Minibinder variants against ENY2

The starting design is a 78-residue minibinder that lays two helices against a largely helical surface of transcription and mRNA export factor ENY2, from Chlamydomonadales. All structures and outcomes here are computed predictions, not measurements, and real binding may differ.

Target sequence: MSQSQKRGAADDIDELRLEDKIRHHLTSSGKREDLKELLAARLAACGWRDDIKQRCREYVARKGREAVTTEDIVRAVRPEGRARVPDSVKAELLAEIKKFILSI

Starting design: NDPGKEQLKFVLSMAAEENSAVDNGYQKKIDKLEAEAKKAGGKKRKKLEKQIKKLDKEQDEPADEARIITQFIRAISS

The predicted pose of the binder on its target:
Amino acid sequence: MSQSQKRGAADDIDELRLEDKIRHHLTSSGKREDLKELLAARLAACGWRDDIKQRCREYVARKGREAVTTEDIVRAVRPEGRARVPDSVKAELLAEIKKFILSI
Amino acid sequence: NDPGKEQLKFVLSMAAEENSAVDNGYQKKIDKLEAEAKKAGGKKRKKLEKQIKKLDKEQDEPADEARIITQFIRAISS
């Protein structure tokens, strides 16, 4: 019995149609704004913004204020910004996205 | 120019990368077992093929989630 299935242009078209459908419904539903507000609230509640500001201050202090650009700071702090996003926040956001996809 | 959108993309990209890493982990296990199954015969081969089927089914969720998140990122990026 074959364990594989053929893939073709129909699968690619289905992916493009889903992307367009998502974009259409996000534009009409206000869900984009809901997701932005949810994320901002969760990151604020866990102290993420304050933690990242502190990491930025520490980087500038170490390098010297006149020796750093905004791009330098972002590059240096990005790994800690990623590490400090709680798994629960990522899981909640993904759950909302999956619920949204099922409803459209 | 939209900080809320950029923050959303930042977190979603991380979730997509995490799901892709889990999917890749399953694929490595499956590839190893498939290679072993080609060398095996009889009862051992059937046992390995059963393990492969189980892993392939478990792989569906992280693979689907990575795909969904990526499509969402594209939709909010344009």
């Amino acid at each position: 019995m074959s364990q594989s299935q053929k893939r073709g242009a129909a699968d690619d078209i289905d992916e493009l149609r889903l992307e367009d459908k998502i974009r259409h419904h996000l534009t009409s539903s206000g869900k984009r704004e809901d997701l932005k507000e949810l994320l901002a609230a969760r990151l604020a509640a866990c102290g993420w913004r304050d933690d990242i500001k502190q990491r930025c201050r520490e980087y500038v202090a170490r390098k010297g204020r006149e020796a750093v650009t905004t791009e330098d700071i972002v590059r240096a702090v990005r790994p800690e910004g990623r590490a400090r996003v709680p798994d629960s926040v990522k899981a909640e956001l993904l759950a909302e996205i999956k619920k949204f996809i099922l409803s459209i | 120019n939209d900080p809320g959108k950029e923050q959303l993309k930042f977190v979603l990209s991380m979730a997509a990368e995490e799901n892709s890493a889990v999917d890749n982990g399953y694929q490595k296990k499956i590839d190893k077992l498939e290679a072993e199954a080609k060398k095996a015969g009889g009862k051992k081969r059937k046992k390995l093929e059963k393990q492969i089927k189980k892993l392939d089914k478990e792989q569906d969720e992280p693979a689907d989630e990575a795909r969904i998140i990526t499509q969402f990122i594209r939709a909010i990026s344009s």

On the binder's first helix, Leu8, Val11 and Leu12 cover a hydrophobic patch that includes target Leu39, Leu93 and Ile97. On the second, Phe72 sits among target Ile22, Leu26, Leu35, Ile97 and Phe100. Around this core, binder Asp2, Glu17, Glu18 and Glu65 form salt bridges with target Lys36, Arg82, Lys90 and Lys98, respectively. Each variant mutates the best binder so far, called the incumbent, and is compared with it.

Variant 1. M14V comes out ahead in the prediction and becomes the incumbent. In the first helix, Met14 reaches target Arg82, Val85 and Lys90, whereas valine touches only Arg82. Elsewhere, binder Ser13 gains a hydrogen bond to target Arg82, and binder Ile68 meets target Ile101. A shorter side chain may let the surrounding surfaces settle together.

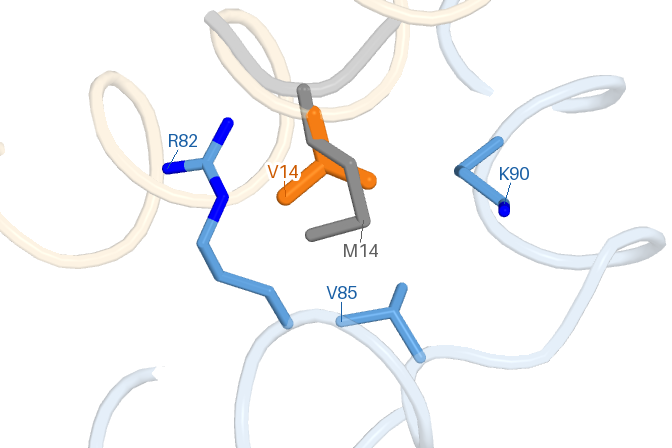
M14V beside target Arg82, Val85 and Lys90, with the old side chain gray, the new one orange and the target's residues blue. Each close-up shows one of several predicted models, with close polar atoms joined by dashes; the text follows the consensus of the predictions, so the two can differ.

Variant 2. With K5L the modelled interface improves, and the mutation is kept. Lysine at this first-helix position only grazes target Lys36, and leucine only grazes Arg32 and Lys36, while binder Ile68 loses its contact with target Ile101. These contacts explain little, although removing a positive charge near basic target residues plausibly helps.

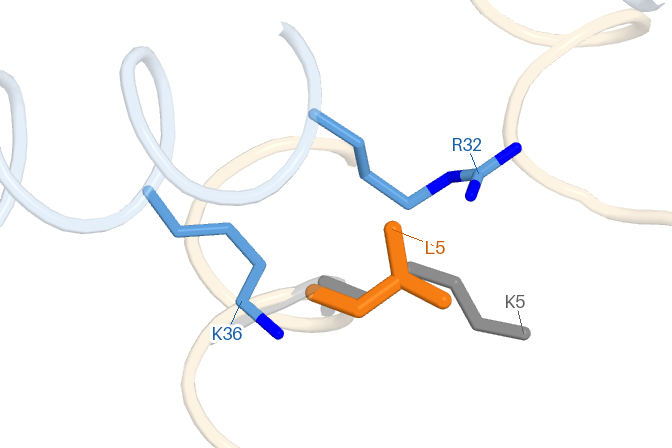
K5L with target Arg32 and Lys36.

Variant 3. D60P+R67P is far less likely to bind, by the model, and is dropped. In the incumbent, binder Asp60 has no consistent partner and Arg67 forms a salt bridge with target Glu15. The variant cannot be placed on the target with confidence. Proline lacks the backbone hydrogen that a helix needs, so the pair probably disrupts the second helix.

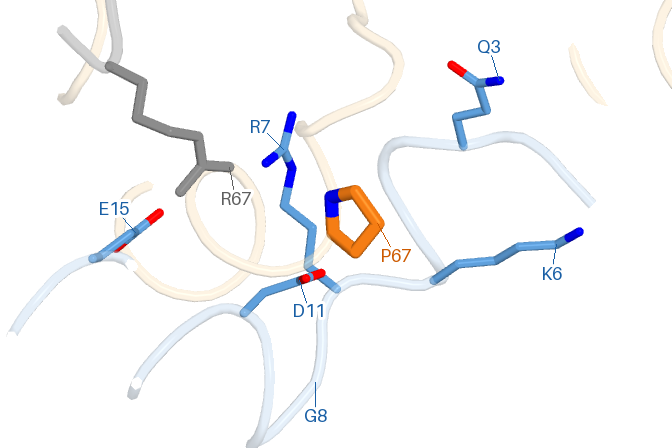
R67P laid onto the incumbent's pose, near target Arg7, Asp11 and Glu15.

Variant 4. S78R leaves the prediction about level and is not adopted. The binder's terminal serine rests against target Arg23 and hydrogen-bonds to it, while arginine hardly reaches that residue. This contact at the chain's end appears to contribute little.

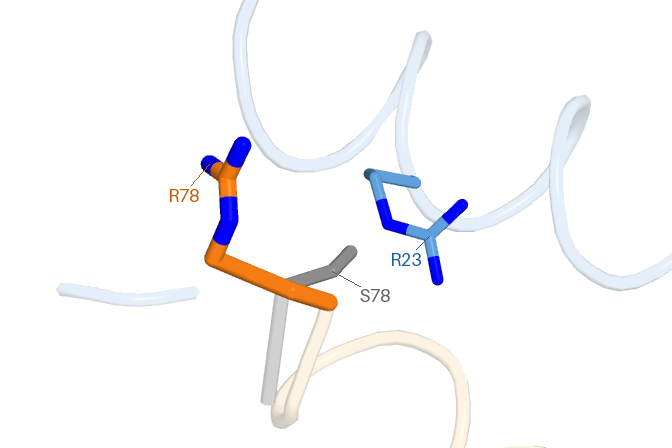
S78R with target Arg23.

Variant 5. F10D+E65N is predicted to bind far more tightly, and both mutations carry forward. In the first helix, Phe10 lies against target Trp48, Arg78, Gly81 and Arg82; aspartate gives up most of that packing for salt bridges with both arginines. In the second helix, Asn65 stays against target Leu94 and replaces the glutamate's salt bridge to Lys98 with a hydrogen bond. Binder Leu5 and Leu8 also gain packing against target Arg32 and Lys36, respectively, while binder Val11 loses target Leu93. Matching an acid to the arginine pair is a likely source of the gain, but neither mutation is tested alone.

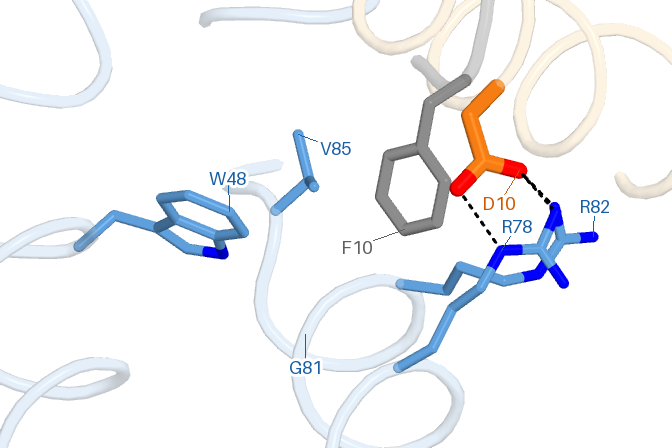
F10D among target Trp48, Arg78, Gly81, Arg82 and Val85.

Variant 6. G4E is predicted to bind about as well as the incumbent, which stays. Near the start of the first helix, glutamate leans on target Lys36, which glycine scarcely touches. The charges are complementary, but no salt bridge appears and the added contact brings no clear benefit.

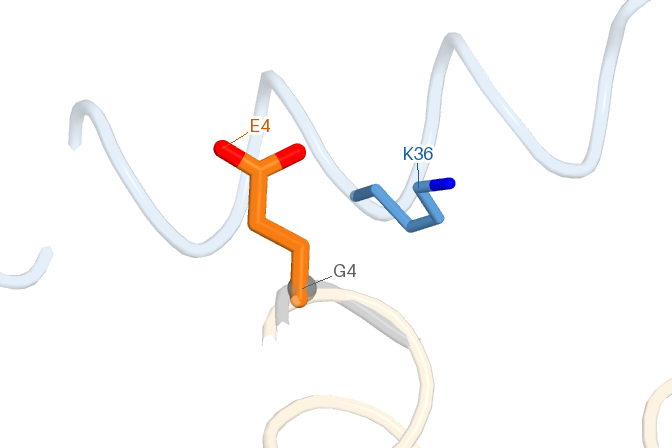
G4E with target Lys36.

Variant 7. D10E makes no appreciable difference to the prediction, so Asp10 remains. Glutamate keeps the salt bridges to target Arg78 and Arg82, and binder Val11 regains target Leu93. The long, flexible arginines seem to accommodate an acid of either length.

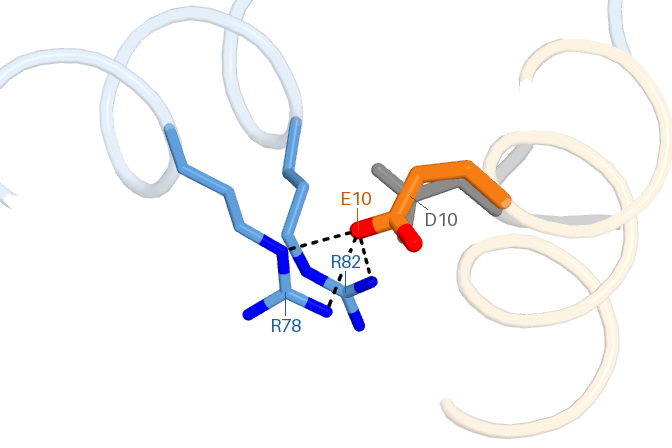
D10E with target Arg78 and Arg82.

Variant 8. D64N roughly ties with the incumbent in the model and is set aside. Neither side chain at this second-helix position makes lasting contact with the target, which fits the indifference to its charge.

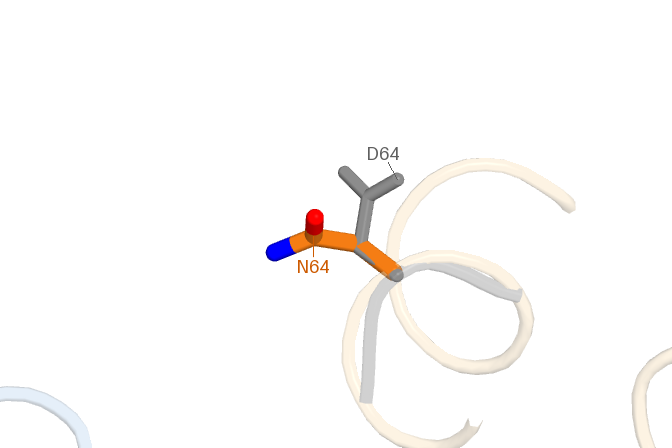
D64N, with no target residue close enough to be drawn.

Variant 9. With D10W+A15D the modelled interface deteriorates, and neither mutation is kept. Tryptophan spreads over target Trp48, Gly81, Arg82 and Val85 but forfeits the salt bridges to Arg78 and Arg82. Further along the first helix, Asp15 touches target Lys90 as alanine does, without forming a salt bridge. The result agrees with variant 5 in suggesting that position 10 prefers an acid to an aromatic ring, though a charge at position 15 could also carry a cost.

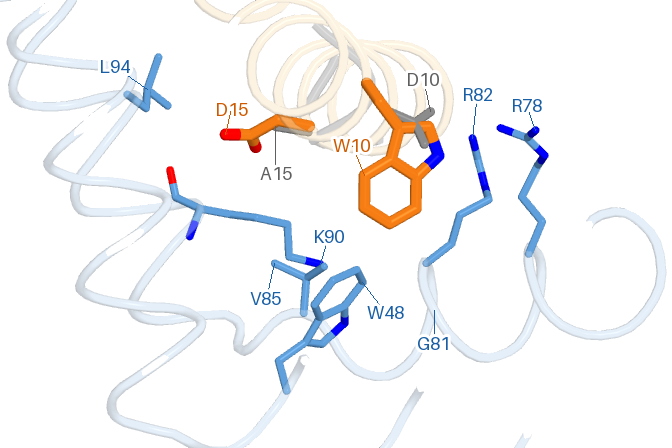
D10W+A15D with target Trp48, Arg78, Arg82, Val85 and Lys90.

Variant 10. R74A leaves predicted binding essentially unchanged and is not taken up. Late in the second helix, alanine preserves both the contact with target Glu19 and the hydrogen bond to target Arg23. That bond comes from the binder's backbone, which may be why the long side chain is dispensable.

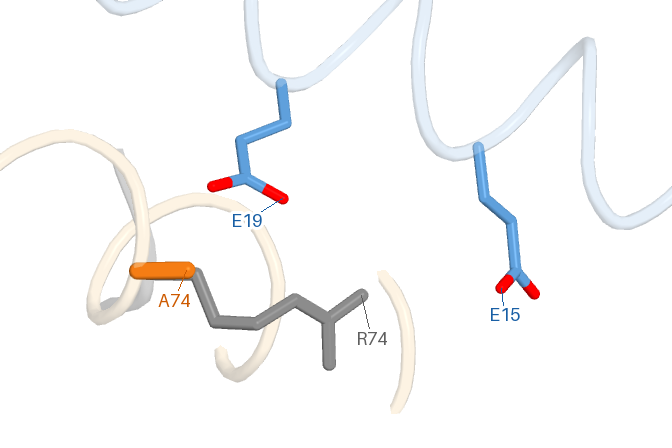
R74A with target Glu15 and Glu19.

Variant 11. Q7L+D10E comes out about even in the prediction, and the incumbent stands. Binder Leu7 meets target Leu39 and Leu43 just as glutamine does, and binder Glu10 again pairs with target Arg78 and Arg82. A more hydrophobic side chain at position 7 finds no new partners and seems to add little.

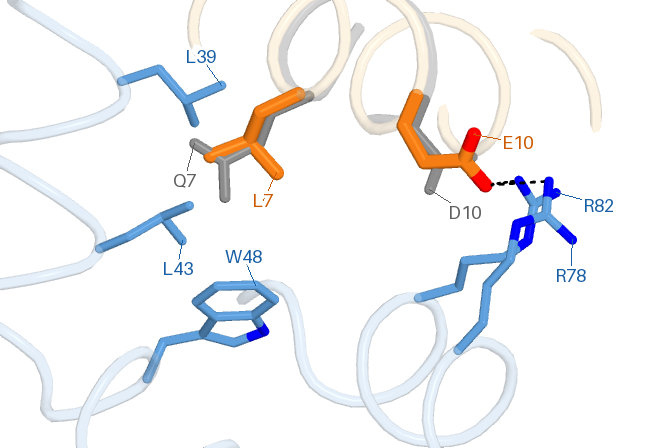
Q7L+D10E with target Leu39, Leu43, Trp48, Arg78 and Arg82.

Variant 12. R67L+I76Q is about as likely to bind as the incumbent, by the model, and is not retained. In the second helix, position 67 moves from brushing target Leu18 to resting on Glu15. Position 76 trades hydrophobic contact with target Leu26 for a hydrogen bond to Arg32. Binder Ile68 gains target Lys98 and Ile101, and the backbone of binder Ser77 bonds to target Arg23, but binder Gln71 loses its hydrogen bond to target Glu15. The gains and losses may cancel.

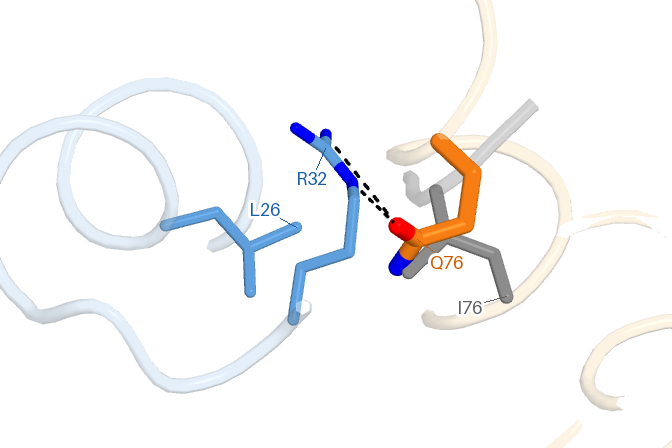
I76Q with target Leu26 and Arg32.

Variant 13. N65I is predicted to bind more weakly, so Asn65 stays. Isoleucine still touches target Leu94 but cannot hydrogen-bond to Lys98, and binder Glu18 loses its packing against target Lys90. Both glutamate and asparagine give target Lys98 a polar partner, and this single mutation suggests that having one matters.

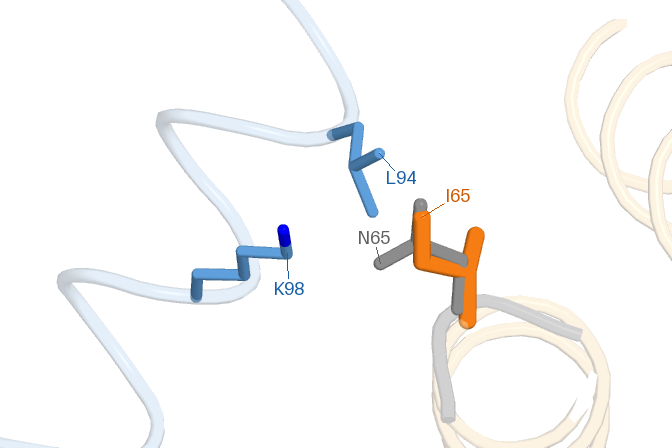
N65I with target Leu94 and Lys98.

Variant 14. A15M+Q71I has little net effect on the modelled interface and is not carried forward. Binder Met15 extends beyond target Lys90 to Leu93 and Leu94. Binder Ile71 lies against target Glu15, Leu18 and Glu19, giving up the glutamine's hydrogen bond to the Glu15 backbone. Binder Arg67 and Arg74 gain salt bridges to that glutamate, while binder Gln7 and Leu12 lose target Leu39 and Ile97, respectively. New packing in one place appears to cost packing in another.

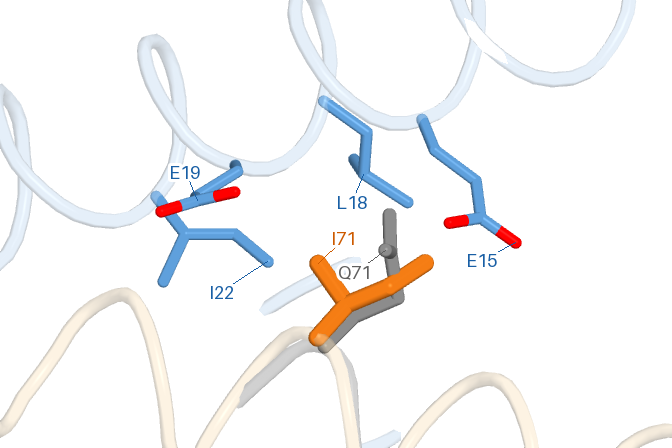
Q71I with target Glu15, Leu18, Glu19 and Ile22.

Variant 15. For Q71K the prediction is much the same, and Gln71 remains. Lysine exchanges the hydrogen bond to the backbone of target Glu15 for a salt bridge with its side chain, and reaches target Leu18. Binder Arg67 also pairs with Glu15. These charge pairs may be too exposed to water to add much.

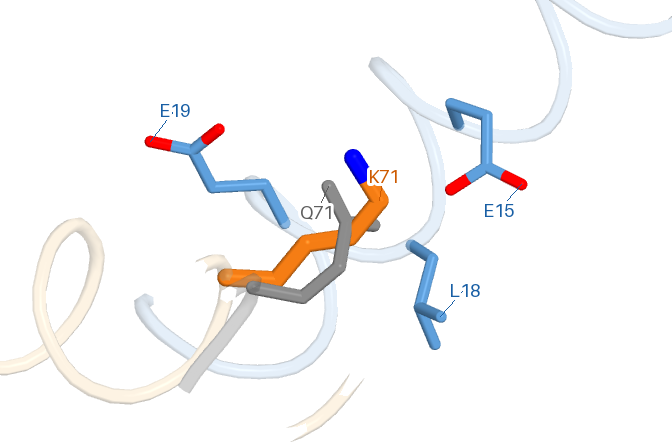
Q71K with target Glu15, Leu18 and Glu19.

Variant 16. V14D is predicted to bind neither better nor worse, and valine is retained. Aspartate forms a salt bridge with target Arg82, but binder Glu17 loses its own, so the arginine in effect changes partners. Binder Gln7 also loses target Leu43, and binder Gln71 its hydrogen bond to target Glu15. Together with variant 1, this suggests that small size matters more than polarity at position 14.

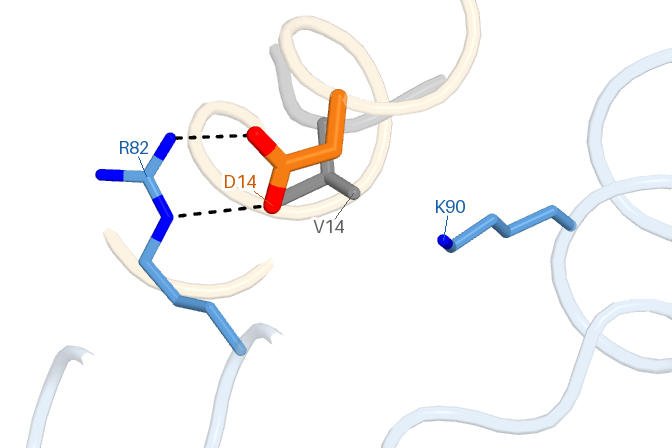
V14D with target Arg82 and Lys90.

Variant 17. D10E+A15M finishes level in the prediction, leaving the incumbent in place. Binder Glu10 holds target Arg78 and Arg82, and Met15 adds contact with target Leu93 and Leu94. As in variant 14, binder Gln7 and Leu12 lose target Leu39 and Ile97, which points to the shared methionine as the likely cause of that trade.

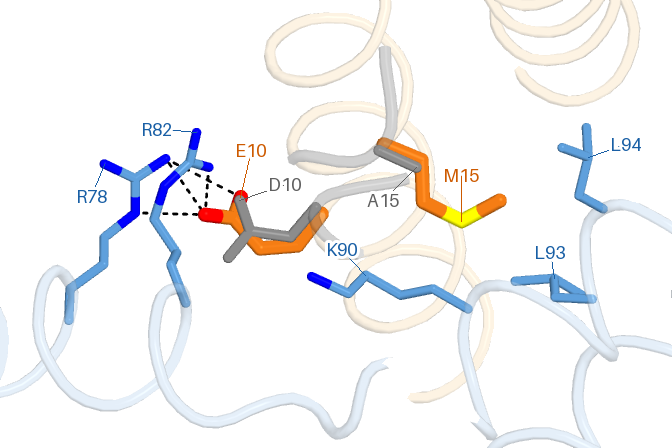
D10E+A15M with target Arg78, Arg82, Lys90, Leu93 and Leu94.

Variant 18. L5E+Q7H comes out behind in the prediction and is dropped. Binder Glu5 forms a salt bridge with target Arg32 but loses the leucine's packing against Arg32 and Lys36. Binder His7 keeps target Leu39 and swaps Leu43 for Trp48. The lost packing may outweigh the new charge pair, although either mutation could be responsible.

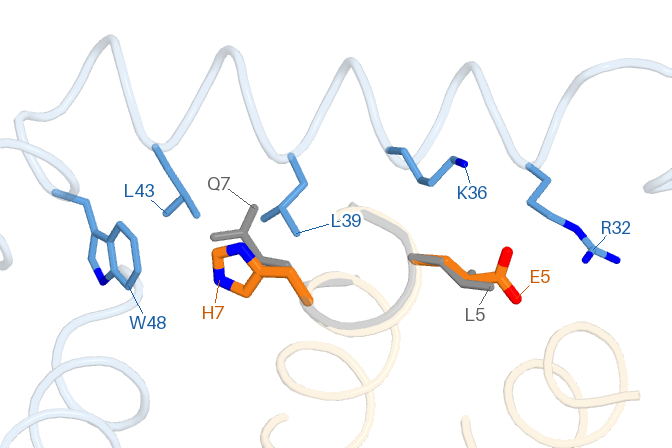
L5E+Q7H with target Arg32, Lys36, Leu39, Leu43 and Trp48.

The best design overall is variant 5, which carries K5L+F10D+M14V+E65N relative to the start. It is predicted to bind far better than the starting design, and its interface is modelled with confidence.

Final design: NDPGLEQLKDVLSVAAEENSAVDNGYQKKIDKLEAEAKKAGGKKRKKLEKQIKKLDKEQDEPADNARIITQFIRAISS

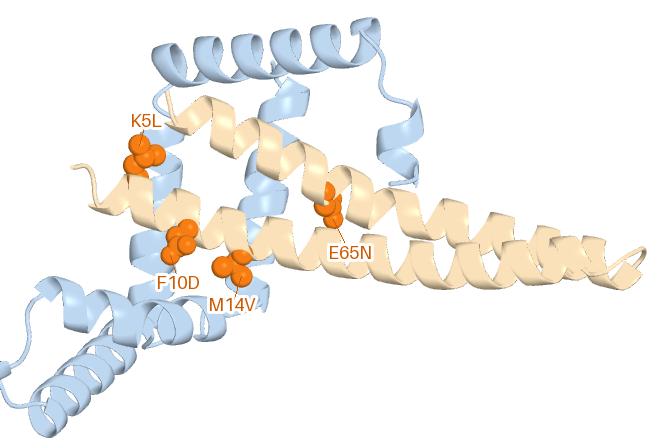
The whole final complex, with the target pale blue, the binder pale orange and the side chains that differ from the start as orange spheres.

For this target, the predictions favor two intact helices presenting a hydrophobic core with polar partners around it. Binder Leu8, Val11, Leu12, Ile69 and Phe72 supply the core, though their importance is inferred from contacts alone. Around them, the model favors an acid of either length at position 10, facing target Arg78 and Arg82, and a hydrogen-bonding residue such as asparagine at 65, facing target Lys98. It also prefers a compact side chain at 14 and leucine over lysine at 5.

The predictions argue against prolines within the second helix and a purely hydrophobic residue at 65. Less certainly, because the evidence comes from paired mutations, they disfavor an aromatic ring at 10, aspartate at 15, and glutamate at 5 combined with histidine at 7. Binder positions 4, 64, 71, 74 and 78 tolerate the substitutions tried, and adding a contact or salt bridge does not by itself improve predicted binding.